Side-chain preferences of a minibinder against a DUF192 protein

The target was a DUF192 domain-containing protein from Alphaproteobacteria, or possibly one domain of it.

Target sequence: MTDFRGLILGSTRRRSFAWGLAALLGLLPVSYEAHMTPQSAFAGEALSRLTLLSQDGGKDVRHLFQVEIADTDKERLRGLMYRKTLPDDGGMLFDYGEDREVAMWMRNTLIPLDMLFIDKAGVVRHIHENAIPHDETPIASGVPVRAVLELKGGTVAKLGLREGDRVIGALFGDK

Its site combined a helical patch (Asp73, Lys74, Arg76 and Leu77) with two loop regions. One ran from Tyr96 to Asn108, passing through an acidic stretch and then Ala103, Trp105 and Arg107. The other included Glu136, Pro138 and Ala140.

Starting binder, 71 residues: MEEIEKKVLEILEKNFPPEKEFEFEVEPDEDDPEGGVIIYVLNPKNNLFVSFAAYDLEDAEKMTKAWAKLV

Here is the predicted structure of the unmutated complex.
């Protein structure tokens, strides 16, 4: 692109195009509203298995998680808002499709969350522990990442997770 | 184009460093019956992509200032 201002003028169409594709099937106004009840929508198919690897004395310790996936703009914007609880082995994986600098916030989020910022190879690049409920201050990835994993606050400390640890899952090229 | 979207674009351009050539997209938040917006901020040079909602112009200015500090 030789003109960034032209791209801005076209950005609304990119947004509408993504919605237009789903709307062409006649599903999205209703499906969009049903998206606001993510647990029933995710319970049968949306949960994804992840394995978090922590280090104990130089040895990998495996922690199995079953997480919800947020991979549309609307799902990522909603996130874990209004959730009153989160399972100890649960969470939400925000998928951005490719490595990007991103940021998260705690608007309308009722419980503390730990945030793991994960690159496309499944490497934890940054960790923000115990993000404060309702705090609208943005929390940046600081580096390009493919995904953000939000877990129940205190999980990182409990499991001994650190920057450089690996996350294993289909999103990161694992089987 | 909605008048609120134009005013939000002005807020974004005022608060994000113009020398870094940020790209903005603003659209109505169709799930917000009060007339909120969804804001996208992109910088292709460093693969930045952030998005956030704002309830109105006052919220958009507050959130834009907070999010601009990250860059």
């Amino acid at each position: 692109m030789t003109d960034f201002r032209g791209l801005i003028l076209g950005s609304t169409r990119r947004r509408s195009f993504a919605w237009g594709l789903a709307a062409l099937l006649g599903l999205l106004p209703v499906s969009y509203e049903a998206h606001m009840t993510p647990q029933s929508a995710f319970a049968g198919e949306a949960l994804s298995r992840l394995t978090l690897l922590s280090q104990d004395g130089g040895k990998d310790v495996r922690h199995l998680f079953q997480v919800e996936i947020a991979d549309t703009d609307k799902e990522r914007l909603r996130g874990l808002m209004y959730r009153k609880t989160l399972p100890d082995d649960g969470g939400m994986l925000f998928d951005y499709g490719e490595d990007r600098e991103v940021a998260m916030w705690m608007r309308n989020t009722l419980i503390p969350l730990d945030m793991l910022f994960i690159d496309k190879a499944g490497v934890v690049r940054h960790i923000h522990e115990n993000a404060i409920p309702h705090d609208e201050t943005p929390i940046a990835s600081g580096v390009p990442v493919r995904a953000v994993l939000e877990l129940k606050g205190g999980t990182v400390a409990k499991l001994g997770l650190r920057e450089g640890d690996r996350v294993i899952g289909a999103l990161f090229g694992d089987k | 184009m909605e008048e609120i979207e134009k005013k939000v674009l002005e807020i974004l351009e005022k608060n994000f460093p113009p020398e870094k050539e940020f790209e903005f997209e603003v659209e109505p938040d169709e799930d917000d019956p009060e007339g909120g917006v969804i804001i996208y901020v992109l910088n292709p040079k460093n693969n930045l992509f952030v998005s956030f909602a704002a309830y109105d112009l006052e919220d958009a200015e507050k959130m834009t200032k907070a999010w601009a500090k990250l860059v």

The binder's third strand lay along the first loop region, making backbone hydrogen bonds with it. Its second strand met the helical patch, and its second helix covered the target's Trp105 and Pro138. Every structure and binding outcome here was predicted, and none was measured. Each candidate was made from the running best, initially this starting design.

The first candidate changed Phe22 to Lys, Asp31 to Tyr and Asn46 to His. With these mutations in the binder, binding was predicted to weaken greatly. Asp31 had formed a salt bridge with the target's Lys74, whereas Asn46 only grazed target Glu101 and Phe22 had no steady partner. Losing the bridge was a plausible cause, but the candidate could not be placed reliably and the three effects could not be separated.

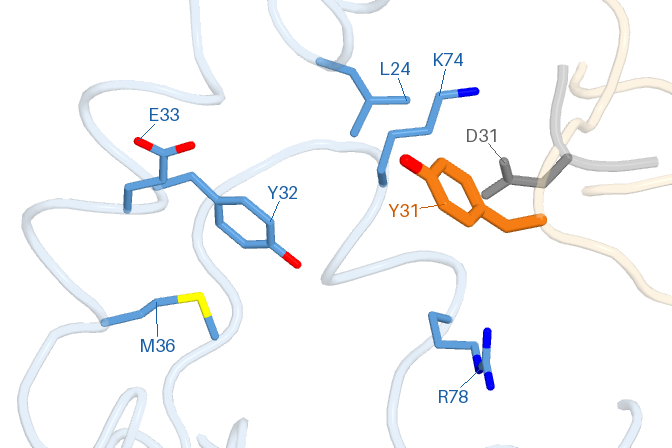
Asp31 to Tyr, with the old side chain gray, the new one orange and target residues, including Lys74 and Arg78, blue. Only one of the repeated predictions is pictured each time, with dashes for its possible hydrogen bonds; the description keeps to bonds found in a majority of the models.

Phe49 to Lys with Phe52 to Lys meant a probable large impairment. Both rings sat on the third strand, Phe49 against the target's Tyr96 and Arg100, and Phe52 against its Trp105. No dependable complex emerged with the lysines, suggesting that flexible, charged chains were poor substitutes for flat aromatic surfaces at one or both positions.

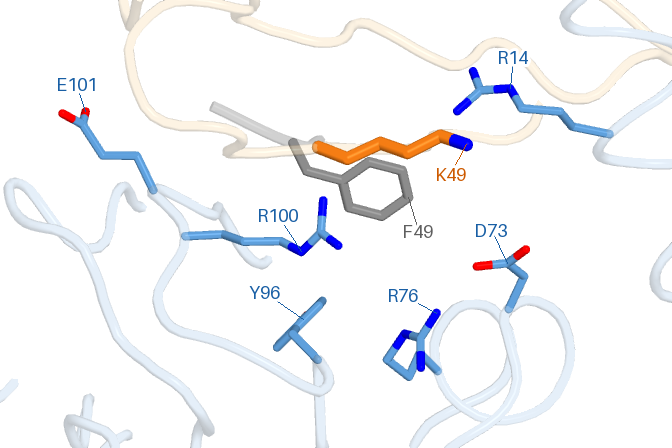
Phe49 to Lys, laid onto the earlier pose, with target Tyr96, Arg100 and Glu101.

For the candidate carrying Glu25 to Met and Phe52 to Arg, predicted affinity fell far below the running best. Glu25, on the first strand, had made a salt bridge with target Arg14, and Phe52 again gave up its ring beside target Trp105. The new binding mode was uncertain. A positive charge at 52 looked unwelcome, though neither lysine nor arginine was tested alone.

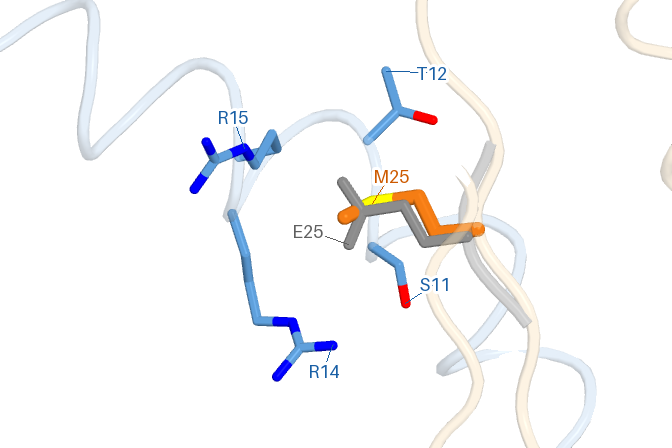
Glu25 to Met, laid onto the earlier pose, with target Arg14 and Arg15.

Judged against the running best, Asn47 to Glu conferred much weaker predicted binding. This third-strand asparagine had hydrogen-bonded to the backbones of the target's Asp99 and Glu101, and the mutant had no convincing placement. One possible reason was repulsion between the added carboxylate and that acidic stretch.

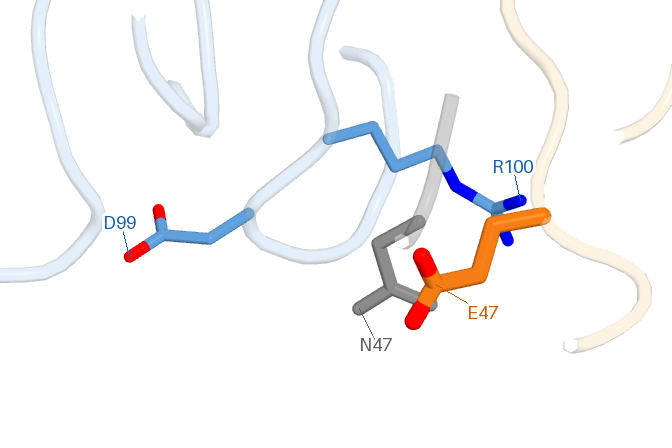
Asn47 to Glu, laid onto the earlier pose, with target Asp99 and Arg100.

With Ser51 to Glu, the running best was predicted to be outperformed by a wide margin. The serine, on the third strand, had only brushed target Leu77. Glutamate packed against the target's Leu77 and Arg76 and formed a salt bridge with the arginine, apparently outweighing the like charge of nearby target Asp73. The binder also shifted, so that its Tyr40 gained a hydrogen bond to that aspartate while its Asn47 lost the one to target Asp99. This candidate became the running best.

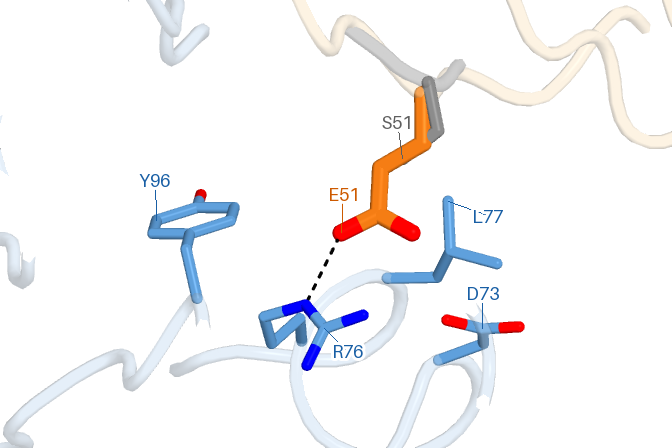
Ser51 to Glu, with target Asp73, Arg76 and Leu77.

When Tyr55 to Glu was introduced, binding was predicted to weaken. The tyrosine, in a binder loop, had rested on the target's Arg107 and hydrogen-bonded to its Asn108. Glutamate hardly reached the arginine, so an opposite charge seemed no replacement for the ring's packing and hydrogen bond. Tyr55 stayed.

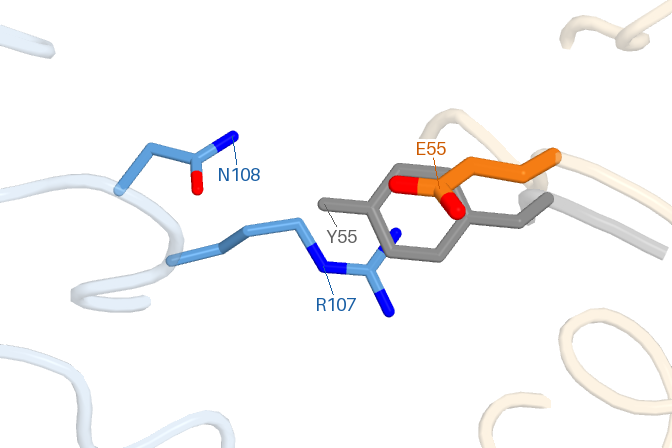
Tyr55 to Glu, with target Arg107 and Asn108.

Leu42 to Met was a probable wash. Neither side chain at this second-strand position kept a steady contact with the target, which fitted the neutral prediction even though the pose moved. The mutation was not carried forward.

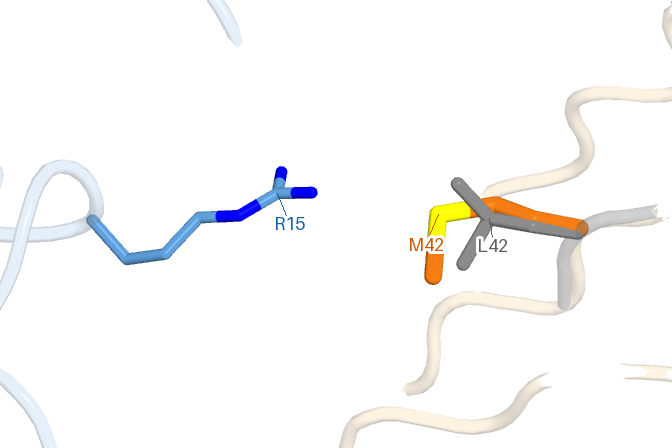
Leu42 to Met, with the old binder laid onto the new pose and target Arg15 drawn.

The candidate combining Glu23 to Gly and Glu51 to Gly had sharply decreased predicted affinity relative to the running best. Glu23, on the first strand, had no lasting target contact, but glycine at 51 removed the side chain that engaged the target's Arg76 and Leu77. Glycines can also destabilize strands, and without a trustworthy model of the complex both explanations stayed open.

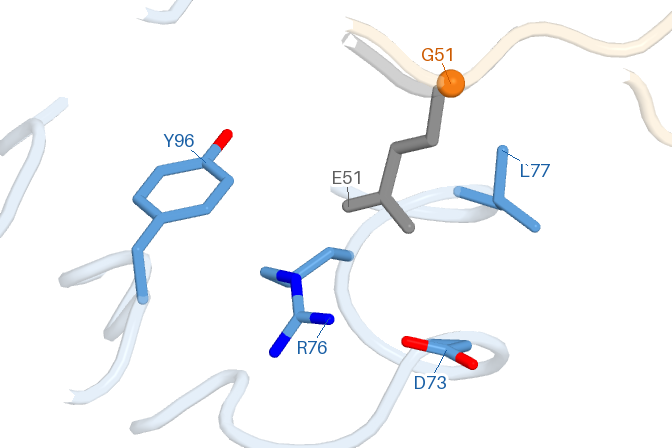
Glu51 to Gly, laid onto the earlier pose, with target Asp73, Arg76 and Leu77.

Compared with the running best, Met63 to Leu plus Trp67 to Phe conferred improved predicted binding. Both sat on the second helix. Methionine had touched the target's Trp105, Arg107 and Glu136, while leucine kept only Trp105. Phenylalanine retained the tryptophan's target partners, Ala103, Trp105 and Pro138. The pose shifted, and the more compact side chains may have seated the helix better, but the contacts alone did not explain the gain. The pair was carried forward together.

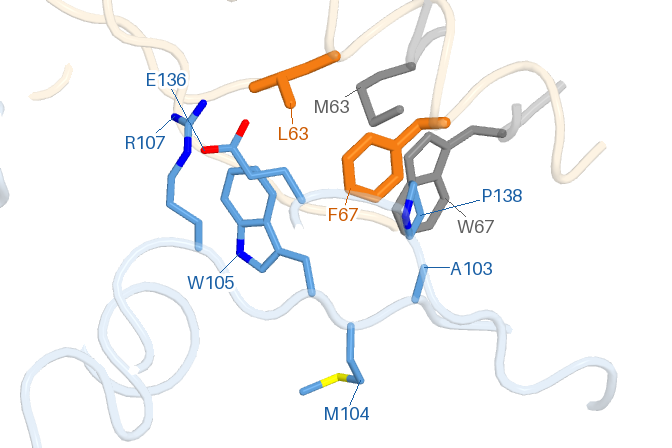
Trp67 to Phe and Met63 to Leu, with target Ala103, Trp105, Arg107, Glu136 and Pro138.

Once Glu25 to Lys, Val50 to Met and Thr64 to Val went in, the running best was outperformed in the prediction. On the third strand, Val50 had by then only skimmed target Ala103, and the longer methionine packed against it in a shifted pose. Position 25 no longer had a steady target contact with either side chain, nor did position 64 on the second helix have one. The added packing was a reasonable explanation, but it was not isolated. All three mutations were kept.

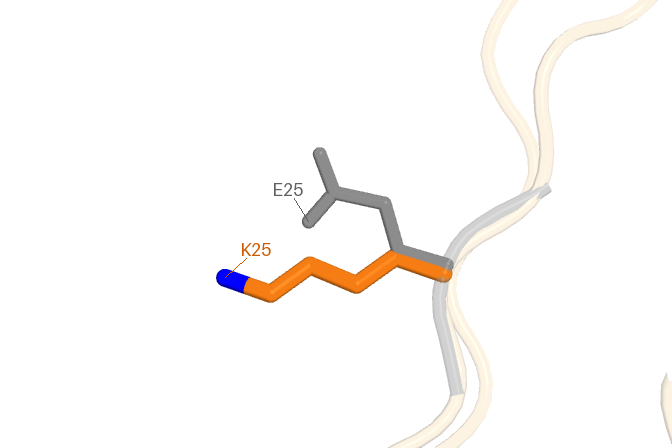
Glu25 to Lys, with no target residue close enough to be drawn.

With Phe67 to Leu introduced, binding was expected to stay about the same. Leucine held on to the target's Pro138 but lost its Ala103 and Trp105. Binder Lys62 also lost its salt bridge to target Glu136, along with an unfavorable approach to target Arg107. Possibly in compensation, binder Phe52 gained packing on the target's Ala103 and Met104, and binder Asp31 on target Lys74. The running best kept Phe67.

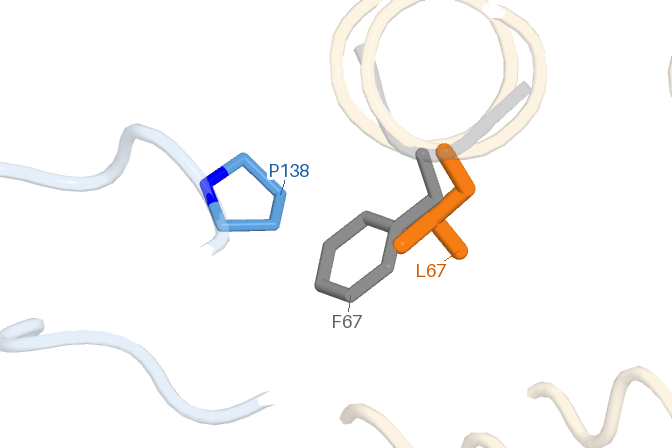
Phe67 to Leu, with the old binder laid onto the new pose and target Pro138 drawn.

Asn47 to Gly, Glu51 to Met and Leu63 to Tyr amounted to a probable severe impairment. Gly47 preserved the backbone hydrogen bond with target Glu101. Met51 lay against the target's Asp73 and Leu77 but gave up the salt bridge to its Arg76, and as the pose moved, binder Tyr40 stopped packing on that aspartate. Tyr63 added contacts with the target's Arg107 and Glu136, including a hydrogen bond to the latter. The missing bridge may have outweighed those additions, though the glycine or the bulky tyrosine could also have hurt.

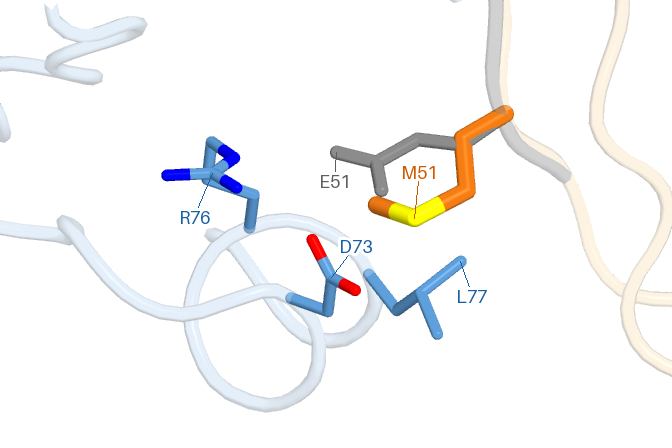
Glu51 to Met, with the old binder laid onto the new pose, beside target Asp73, Arg76 and Leu77.

In the candidate with Glu51 to Asp and Phe67 to Tyr, computed affinity decreased relative to the running best. Aspartate, one carbon shorter, still touched target Leu77 and stayed near the like charge of target Asp73, but no longer reached target Arg76. Tyr67 kept the target's Ala103 and Pro138 while losing its Trp105, and in the altered pose binder Tyr40 lost its packing on target Asp73. Reach seemed to matter as well as charge at 51, although either mutation could have contributed.

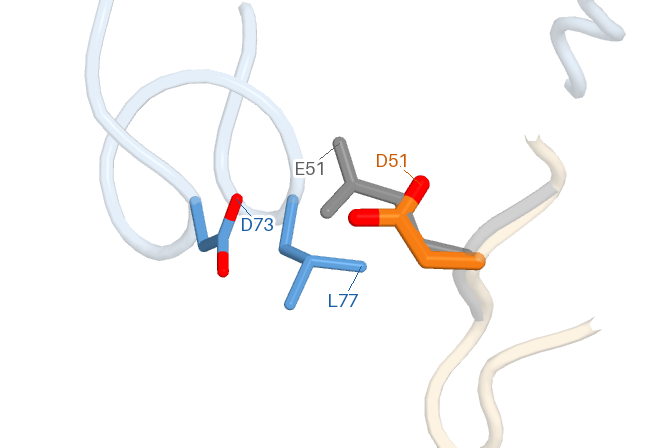
Glu51 to Asp, with the old binder laid onto the new pose, beside target Asp73 and Leu77.

Set against the running best, Tyr40 to Arg, Phe49 to Asn and Tyr55 to His gave greatly diminished predicted binding. On the second strand, Arg40 traded the tyrosine's packing and hydrogen bond with target Asp73 for a salt bridge. Asn49 kept the backbone pairing and the contact with target Arg100 but lost target Tyr96, and His55 scarcely met target Arg107. Binder Glu51 also lost its packing on the helical patch. The new charge pair apparently could not repay so much lost surface contact.

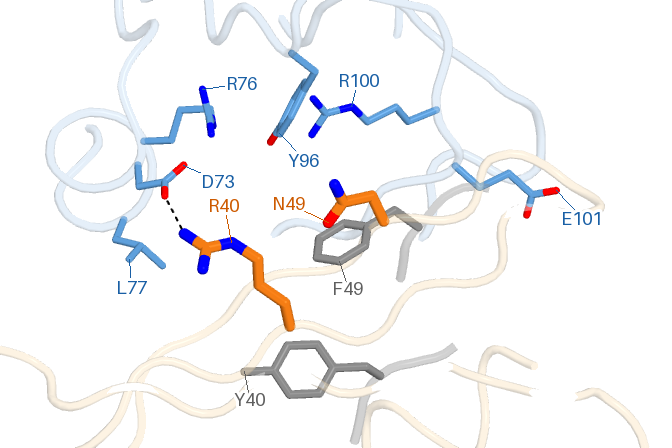
Phe49 to Asn and Tyr40 to Arg, with target Asp73, Arg76, Tyr96 and Arg100.

After Asn47 to Tyr, Tyr55 to Gln and Lys62 to Asn, the running best remained the better predicted binder. The pose shifted, but Tyr47 maintained the backbone bond to target Glu101. Gln55 made only glancing contact with target Arg107 and lost the hydrogen bond to target Asn108. On the second helix, Asn62 escaped the like charge of that arginine but surrendered the salt bridge to target Glu136. The losses at 55 and 62 were the likelier causes.

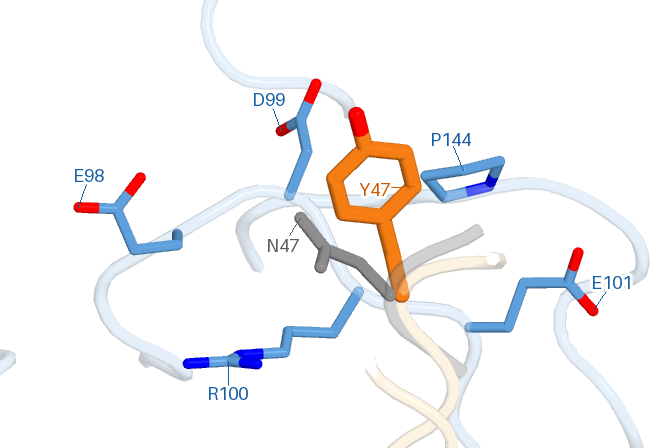
Asn47 to Tyr, with target Glu98, Asp99, Arg100 and Glu101.

When Tyr40 to Thr, Tyr55 to Thr and Leu63 to Lys were introduced, binding was predicted to weaken drastically. The original residues had covered the target's Asp73, Arg107 and Trp105, respectively, and the mutant found no reliable docking position. Removing two rings while putting a positive charge near that tryptophan and arginine could have harmed several parts of the interface at once.

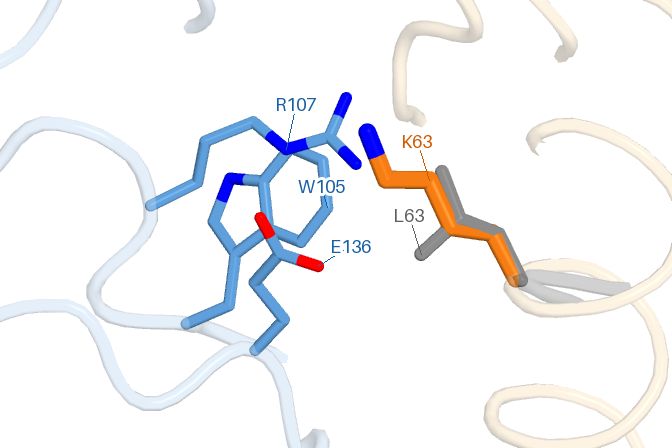
Leu63 to Lys, laid onto the earlier pose, with target Trp105, Arg107 and Glu136.

The best design overall carried Glu25 to Lys, Val50 to Met, Ser51 to Glu, Met63 to Leu, Thr64 to Val and Trp67 to Phe. It was predicted to bind far better than the start, with a confidently modelled interface.

Final sequence: MEEIEKKVLEILEKNFPPEKEFEFKVEPDEDDPEGGVIIYVLNPKNNLFMEFAAYDLEDAEKLVKAFAKLV

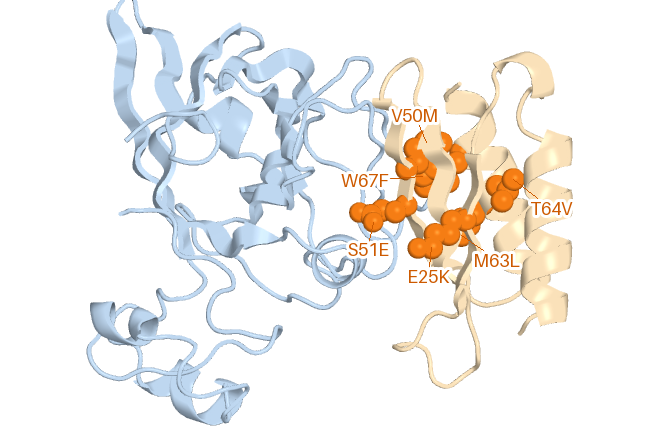
The whole final complex, with the target pale blue, the binder pale orange and side chains that differ from the start as orange spheres.

The predictions favored a binder strand hydrogen-bonded along the target's loop at Glu101 and Arg107, with glutamate at binder position 51, long enough to reach target Arg76 and pack on target Leu77. Single mutations also supported tyrosine over glutamate at 55, facing the target's Arg107 and Asn108, and asparagine over glutamate at 47, beside the acidic stretch. Combined mutations pointed less directly to aromatic rings at 40, 49 and 52, against the target's Asp73, Tyr96 and Trp105.

Around the target's Ala103, Trp105 and Pro138, the predictions favored hydrophobic binder residues, namely Met50, Leu63 and Phe67, with leucine doing about as well at 67. They disfavored candidates that shortened or neutralized Glu51, put an acid at 47, placed positive charges at 49, 52 or 63, or exchanged the interface rings for smaller polar side chains.